Mutating a nanobody against an SseB family protein

The nanobody covers a patch of strand, helix and loop on an SseB family protein from Miniimonas arenae, where leucines and phenylalanines lie among polar and charged side chains. All structures and binding outcomes here are computed predictions, not assay measurements.

Target sequence: MAEPRRATPLEVAIRRATQGRVPTEVAVWSLYVATVFVLTPMTESGAPAPEGVQPLVLHREGKPFLAAFTHPDRVHPQFGEGRAVASLPGSVLLGAGAPEVGVVVNPATDIGFELPAEGLMAFRAVVQGPPPEEEGAAG

Starting nanobody: EVQLQASGGGLVQAGGSLRLSCAASRSIFSIYGMGWYRQAPGKQRELVASILSNGFTYYPDSVKGRFAISRDNAENTVYLQMNSLKPEDTAVYYCNTYLGSGREFWGQGTQVTVSS

Here is the predicted structure of the unmutated complex.
């Protein structure tokens, strides 16, 4: 009998948030501190491109989402062709998107988690804090 | 088990459009995702569109902006709208579906030929 892989702390947080047992913010902070996995274009040799990680982008209703996975075994093989699996700090993933780009973790699964672009921007504002006062950024 | 029937292929001039359909035989079970693949002679099969059960879509750069996948849940049918067709799009097109368990089911191919 094969031993099942233990749920990661992020997967536990996502499930609890989905069940309403913890606020959604717990899943977002768990994502921030986690290591996640993304699919990125490969070089000819099969290594990730040297310019850095470029996560797979999925779309829904015309809106883009960076796709991430809680573990390599969550990646459906059809998305993996021509791409390497790369690990990435969740803090980097959550800081990387353009203003209109959200994040989706484990898409279309019962341990999936979505953070639309506006929620992601609000979270980034919390993490970064207020702008420096010498710029006159009163607004 | 799921049986898939793809249709809508044919001969079209470059710049033209075709709409492919893939009907699934299951009457009550949801599918977790559907994909369209193509294979040209002497080439490996490649994914050209995917739609997940919750509506996320994916396209490789070679067809992005020209192809659109959509799903009719009431009919268990997936469509591939192909616009601005190029001779390089000539291939046999296949649909598949996959379940949450990871099992895949494939339809028979439909030929698309784009003449210059």
């Amino acid at each position: 009998m094969a031993e099942p892989r233990r749920a990661t702390p992020l997967e536990v947080a996502i499930r609890r948030a989905t069940q309403g047992r913890v606020p959604t913010e717990v899943a977002v902070w768990s994502l921030y501190v986690a290591t996640v996995f993304v699919l990125t274009p490969m070089t000819e040799s099969g290594a990730p491109a040297p310019e850095g990680v470029q996560p797979l982008v999925l779309h829904r209703e015309g809106k883009p989402f960076l796709a991430a996975f809680t573990h390599p075994d969550r990646v459906h093989p059809q998305f993996g062709e021509g791409r390497a699996v790369a690990s990435l700090p969740g803090s980097v993933l959550l800081g990387a998107g353009a203003p209109e780009v959200g994040v989706v973790v484990n898409p279309a699964t019962d341990i999936g988690f979505e953070l639309p672009a506006e929620g992601l921007m609000a979270f980034r504002a919390v993490v970064q804090g207020p702008p420096p006062e010498e710029e006159g950024a009163a607004g | 088990e799921v049986q898939l029937q793809a249709s809508g292929g044919g001969l079209v001039q470059a710049g033209g459009s075709l709409r492919l359909s893939c009907a699934a035989s299951r009457s009550i079970f949801s599918i977790y995702g559907m994909g369209w693949y193509r294979q040209a002679p002497g080439k490996q099969r490649e994914l050209v569109a995917s739609i997940l059960s919750n509506g996320f879509t994916y396209y490789p750069d070679s067809v992005k902006g020209r192809f659109a996948i959509s799903r009719d849940n009431a009919e268990n049918t997936v469509y591939l709208q192909m616009n601005s067709l190029k001779p390089e799009d000539t291939a046999v097109y296949y649909c598949n579906t996959y379940l949450g368990s990871g099992r895949e089911f494939w339809g028979q191919g439909t030929q698309v030929t784009v003449s210059s």

Residues are numbered sequentially along each chain, not by an antibody scheme. Of the binder's three recognition loops, CDR2 lies against the target's L58 to R60 strand and F79, while CDR1 and CDR3 approach the target's H76. Each trial mutates the reference, meaning the best design so far, which at first is the starting nanobody.

The first trial is N54->I in CDR2, where the asparagine rests on the target's A108 and has a backbone hydrogen bond to R60. Is this variant predicted to bind less or more avidly than the reference?

Far less avidly, so N54 stays. No reliable bound arrangement emerges. A bulky, beta-branched side chain may be incompatible with the bend the loop needs here.

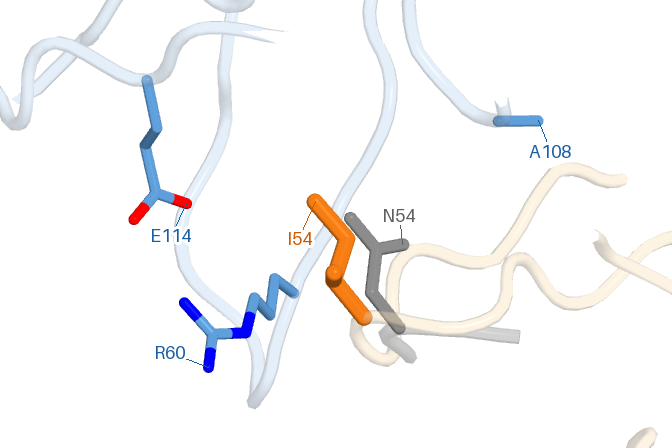
N54->I is shown near target R60, A108 and E114, with the old side chain gray, the new one orange and target residues blue. The close-ups each come from a single predicted structure, whose polar contacts are dashed; the text follows the consensus of the predictions, so the two can differ.

The binder's Y58, also in CDR2, lies against the target's L56, F79 and R83 and hydrogen-bonds to R83. Would Y58->W hurt the binder's grip?

No, it is predicted to improve it, and the variant becomes the reference. Tryptophan gives up the hydrogen bond but keeps those neighbors and adds the target's L58. Its larger ring probably covers this greasy patch more fully.

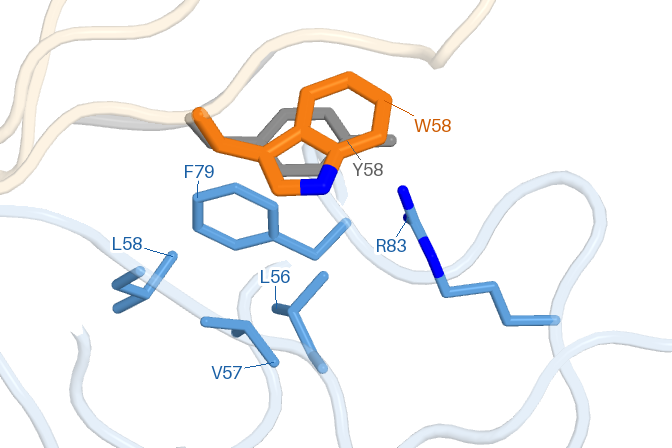
Y58->W is shown with target L56, V57, L58, F79 and R83.

S30->R/Y32->F/G102->N alters CDR1 and CDR3. The binder's S30 and G102 have no lasting target contact, while Y32 touches the target's H76, F79 and A108 and hydrogen-bonds to the backbone of P107. Does this variant bind less well than the reference?

Yes, far less well by prediction, and it is dropped. The complex cannot be modelled with confidence. Losing the tyrosine hydroxyl could matter, but the three mutations cannot be judged separately.

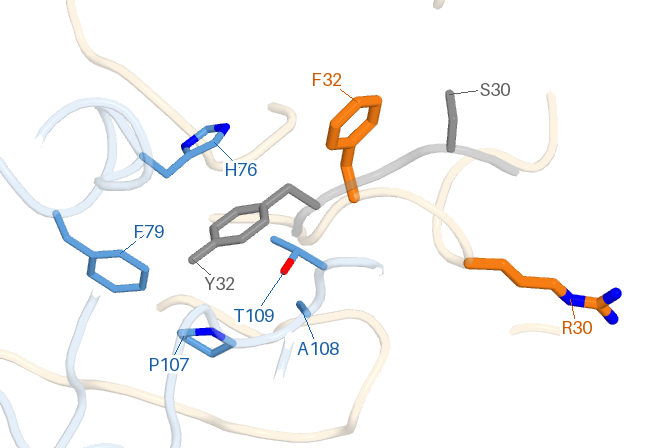
Y32->F and S30->R are overlaid on the reference pose beside target H76, F79, P107, A108 and T109.

In CDR3, the binder's G100 makes no persistent contact with the target. Does G100->R sacrifice binding strength?

No, predicted strength improves, and the mutation is carried forward. Arginine only grazes the target's A108, and the binder's Y98 stops leaning on target Q78, so the contacts do not explain the gain. Replacing glycine may make the loop less floppy.

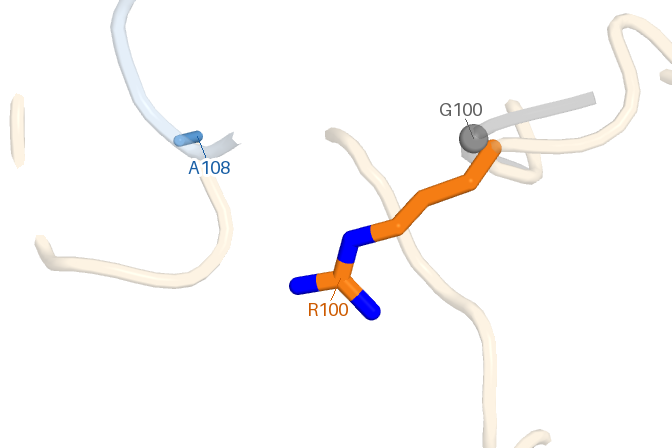
G100->R is shown beside target A108.

The binder's S30 in CDR1 does not engage the target. How does S30->N affect binding compared with the reference?

It is predicted to roughly match the reference and is not kept. Asparagine finds no partner either, which probably explains the tie, although the binder's Y98 regains its contact with target Q78.

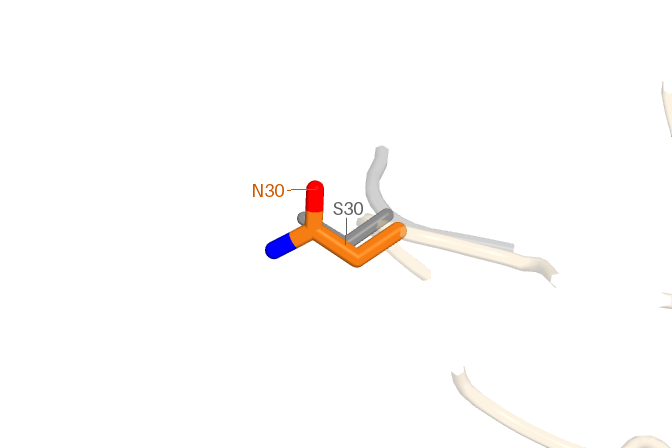
S30->N is shown with no target residue close enough to draw.

Further along CDR1, G33 also lacks a steady partner on the target. Should the G33->S variant bind less or more avidly than the reference?

More avidly, the prediction says, making it the new reference. Serine hydrogen-bonds to the target's Q78, while the binder's Y98 trades contact with target P77 for Q78. A small hydroxyl group seems well placed to meet the glutamine.

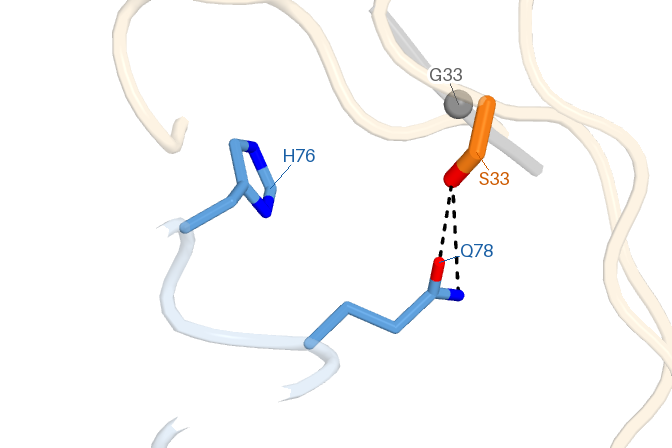
G33->S is shown with target H76 and Q78.

N54->S/Y98->W/R100->N spans CDR2 and CDR3. The binder's N54 meets target R60 and A108, its Y98 rests on target H76 and Q78, and its R100 brushes target A108. Would this combination hurt the grip?

No, binding is expected to hold about steady, and the reference is unchanged. Serine keeps the backbone bond to R60 but leaves A108, tryptophan adds target P77, and asparagine still brushes A108. The mutations may each be neutral, or their effects may cancel.

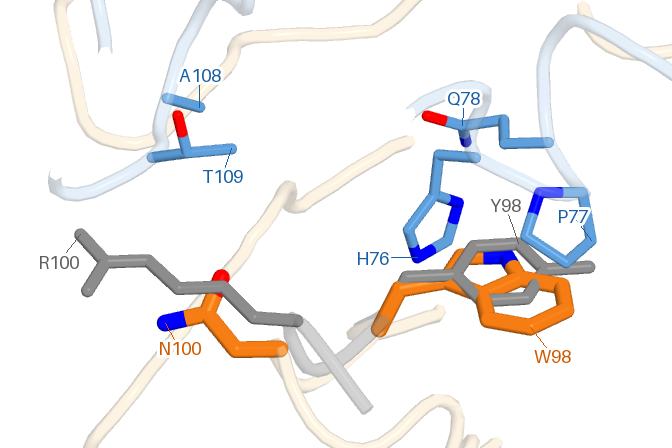
Y98->W and R100->N are shown with target H76, P77, Q78, A108 and T109.

In the current reference, G102 of CDR3 just skims the target's H76. Does the G102->P variant bind less well?

Yes, predicted binding is far poorer, so glycine stays. The variant has no dependable placement on the target. Proline restricts the backbone and removes its amide hydrogen, which may force CDR3 out of shape.

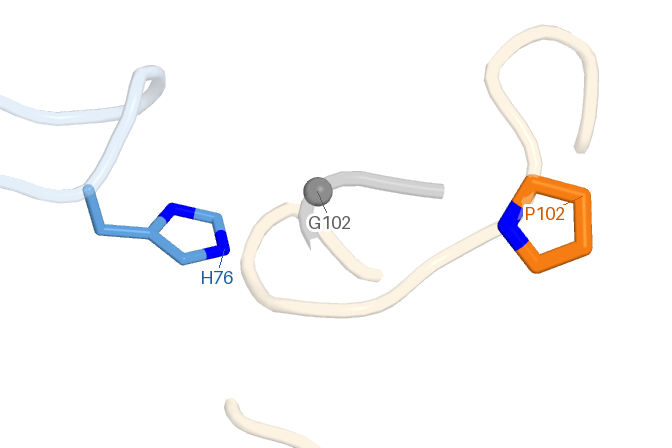
G102->P is overlaid on the reference pose near target H76.

F29->S/N54->G/W58->Y changes CDR1 and CDR2. The binder's F29 has no stable target contact, its N54 meets target R60 and A108, and its W58 now lies on target L56, L58 and F79. Does the combination sacrifice binding strength?

No, computed strength improves, and all three mutations enter the reference. S29 stays clear of the target, G54 keeps the backbone bond to R60 without touching A108, and Y58 retains tryptophan's partners while contacting and hydrogen-bonding to target R83. The binder's Y32 and R100 now reach target T109 and its S53 reaches A108, though its Y37 loses a hydrogen bond to target Q78. Glycine may let the loops settle differently, but no single mutation can take the credit, especially as tryptophan beat tyrosine when compared alone.

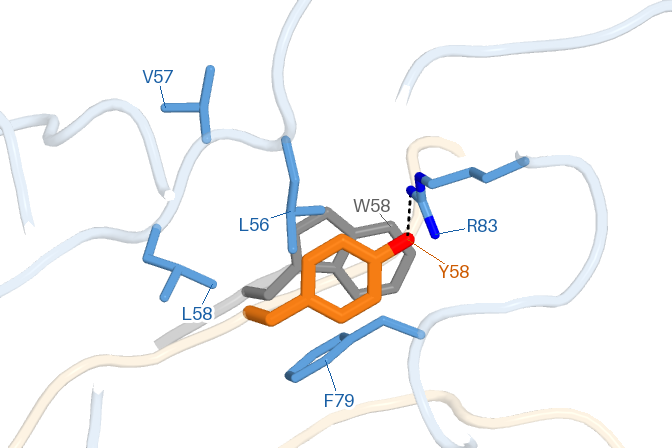
W58->Y is shown with target L56, V57, L58, F79 and R83.

The restored Y58 of the binder spans the target's L56, L58, F79 and R83. How does Y58->P compare with the reference?

It is predicted to underperform by a wide margin and is discarded. Proline still touches target L58 and F79 but loses L56 and R83, hydrogen bond included, while the binder's Y32 picks up F79. The patch probably needs a broad aromatic ring, and proline may also distort the backbone.

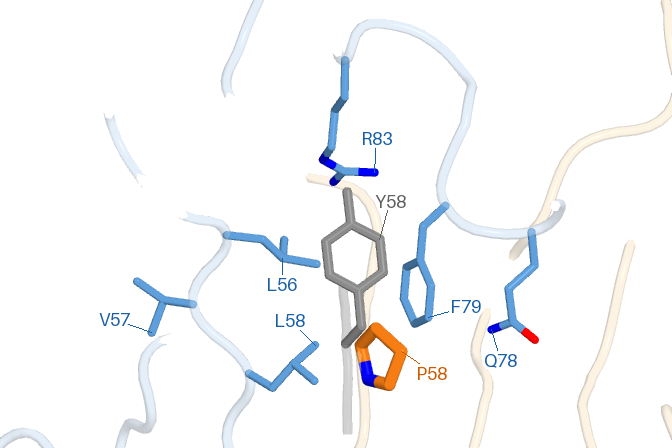
Y58->P is shown with target L56, V57, L58, Q78, F79 and R83.

The binder's Y32 in CDR1 now lies across the target's H76, A108 and T109. Is the Y32->L variant expected to bind less or more avidly?

Much less avidly, so tyrosine is retained. Leucine reaches only H76, and the binder's R100 also loses T109. A shorter, branched side chain apparently cannot bridge these two target loops.

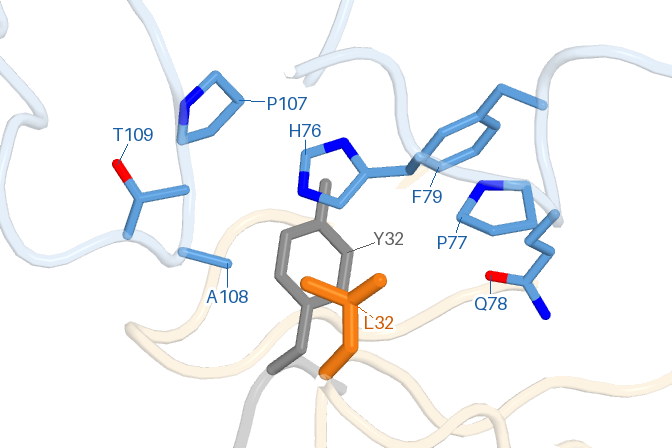
Y32->L is shown with target H76 to F79 and P107 to T109.

The binder's S33 hydrogen-bonds to the target's Q78. Would S33->G hurt the grip?

Yes, it weakens predicted binding, and serine stays. Glycine makes no lasting contact. Together with the earlier gain from the opposite mutation, this suggests that the hydrogen bond is useful.

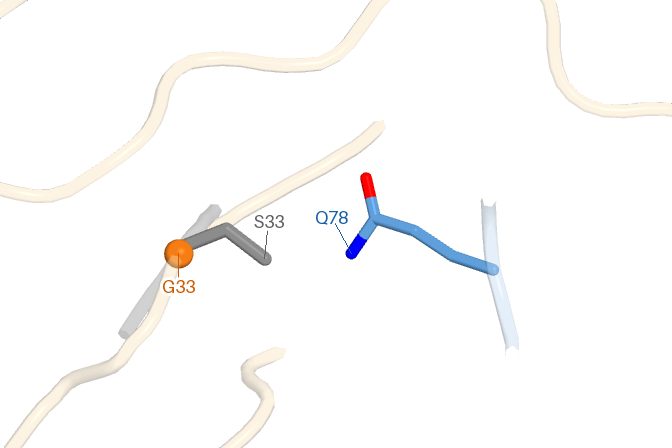
S33->G is shown beside target Q78.

Y32->H puts a different ring at the CDR1 position that touches target H76, A108 and T109. Does this variant bind less well than the reference?

Yes, it is predicted to bind less well and is set aside. Histidine holds H76 and A108 but not T109, and the binder's S53 and R100 lose their packing against A108 and T109, respectively. The penalty is milder than with leucine, suggesting that a small flat ring does part of tyrosine's job.

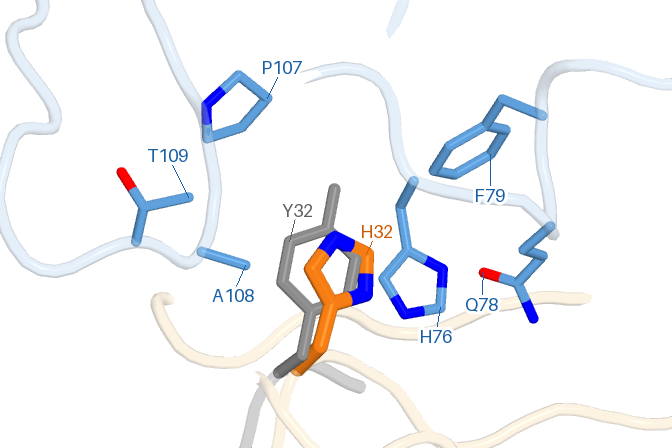
Y32->H is shown with target H76, Q78, F79 and P107 to T109.

By now the binder's R100 hydrogen-bonds to the backbone of target A108 and rests against T109. Does R100->S sacrifice binding strength?

No, predicted strength is about preserved, though the reference keeps arginine. Serine makes no steady contact, and the binder's Y32 slips off T109. Arginine's contacts thus seem dispensable, which fits the idea that its earlier benefit comes from replacing glycine.

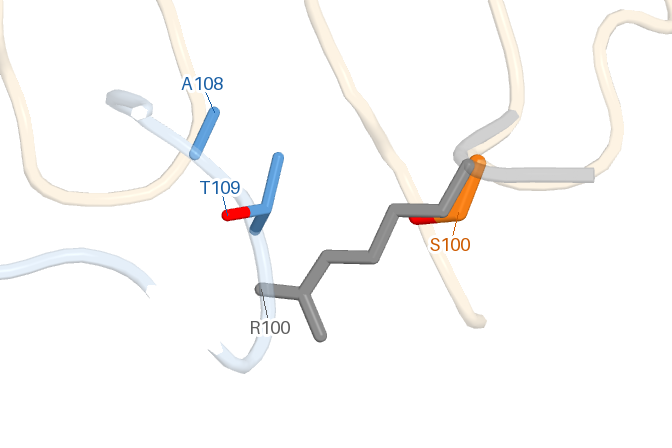
R100->S is shown with target A108 and T109.

The binder's T57 in CDR2 pairs backbone to backbone with the target's H59, and its hydroxyl also bonds to that residue's backbone. How does T57->V fare against the reference?

It probably matches the reference in modelled binding, and threonine stays. Valine preserves the backbone pairing and rests against H59. That pairing likely matters more than the hydroxyl, or the new packing makes up for its loss.

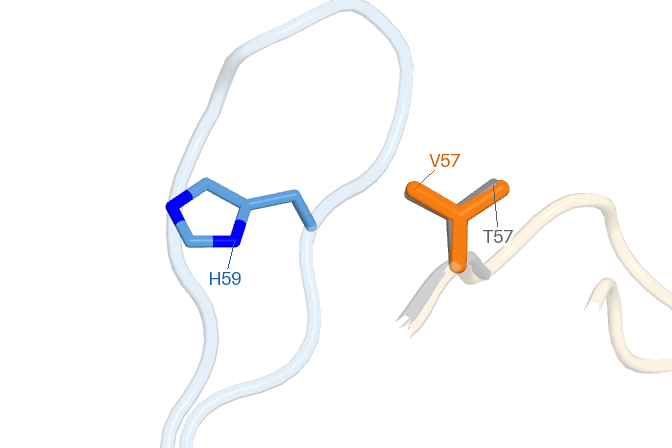
T57->V is shown beside target H59.

The best design overall carries F29->S/G33->S/N54->G/G100->R. It is predicted to bind far better than the starting nanobody, with a confidently modelled interface.

Final sequence: EVQLQASGGGLVQAGGSLRLSCAASRSISSIYSMGWYRQAPGKQRELVASILSGGFTYYPDSVKGRFAISRDNAENTVYLQMNSLKPEDTAVYYCNTYLRSGREFWGQGTQVTVSS

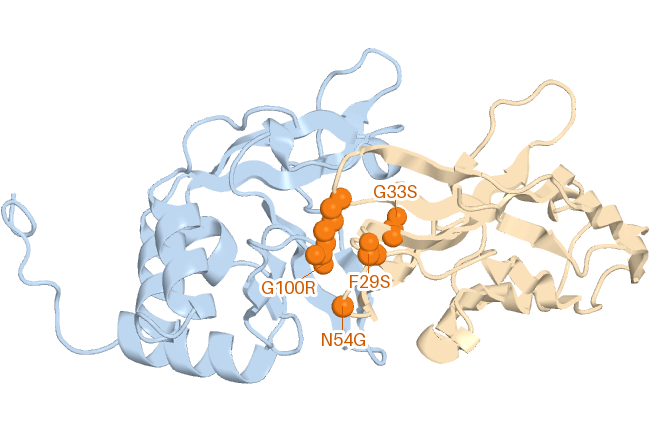
The whole final complex is shown with the target pale blue, the binder pale orange and the side chains that differ from the start as orange spheres.

Against this target, the predictions favor large aromatic side chains at two binder positions: tyrosine at 32, bridging target H76 and the A108 loop, and tyrosine or tryptophan at 58, covering target L56, L58 and F79. They also favor serine at binder position 33, which joins the binder's L47, S50 and Y98 around target Q78. The binder's L52 and F56 supply further hydrophobic contact, though no trial tests them.

Elsewhere on the binder, backbone shape seems to count most. Position 54 suits glycine or a small polar residue that preserves the bond to target R60, position 57 accepts threonine or valine opposite target H59, and position 100 does about as well with serine as with arginine. The predictions argue against isoleucine at 54, proline at 58 or 102, leucine or histidine at 32, and glycine at 33 or 100.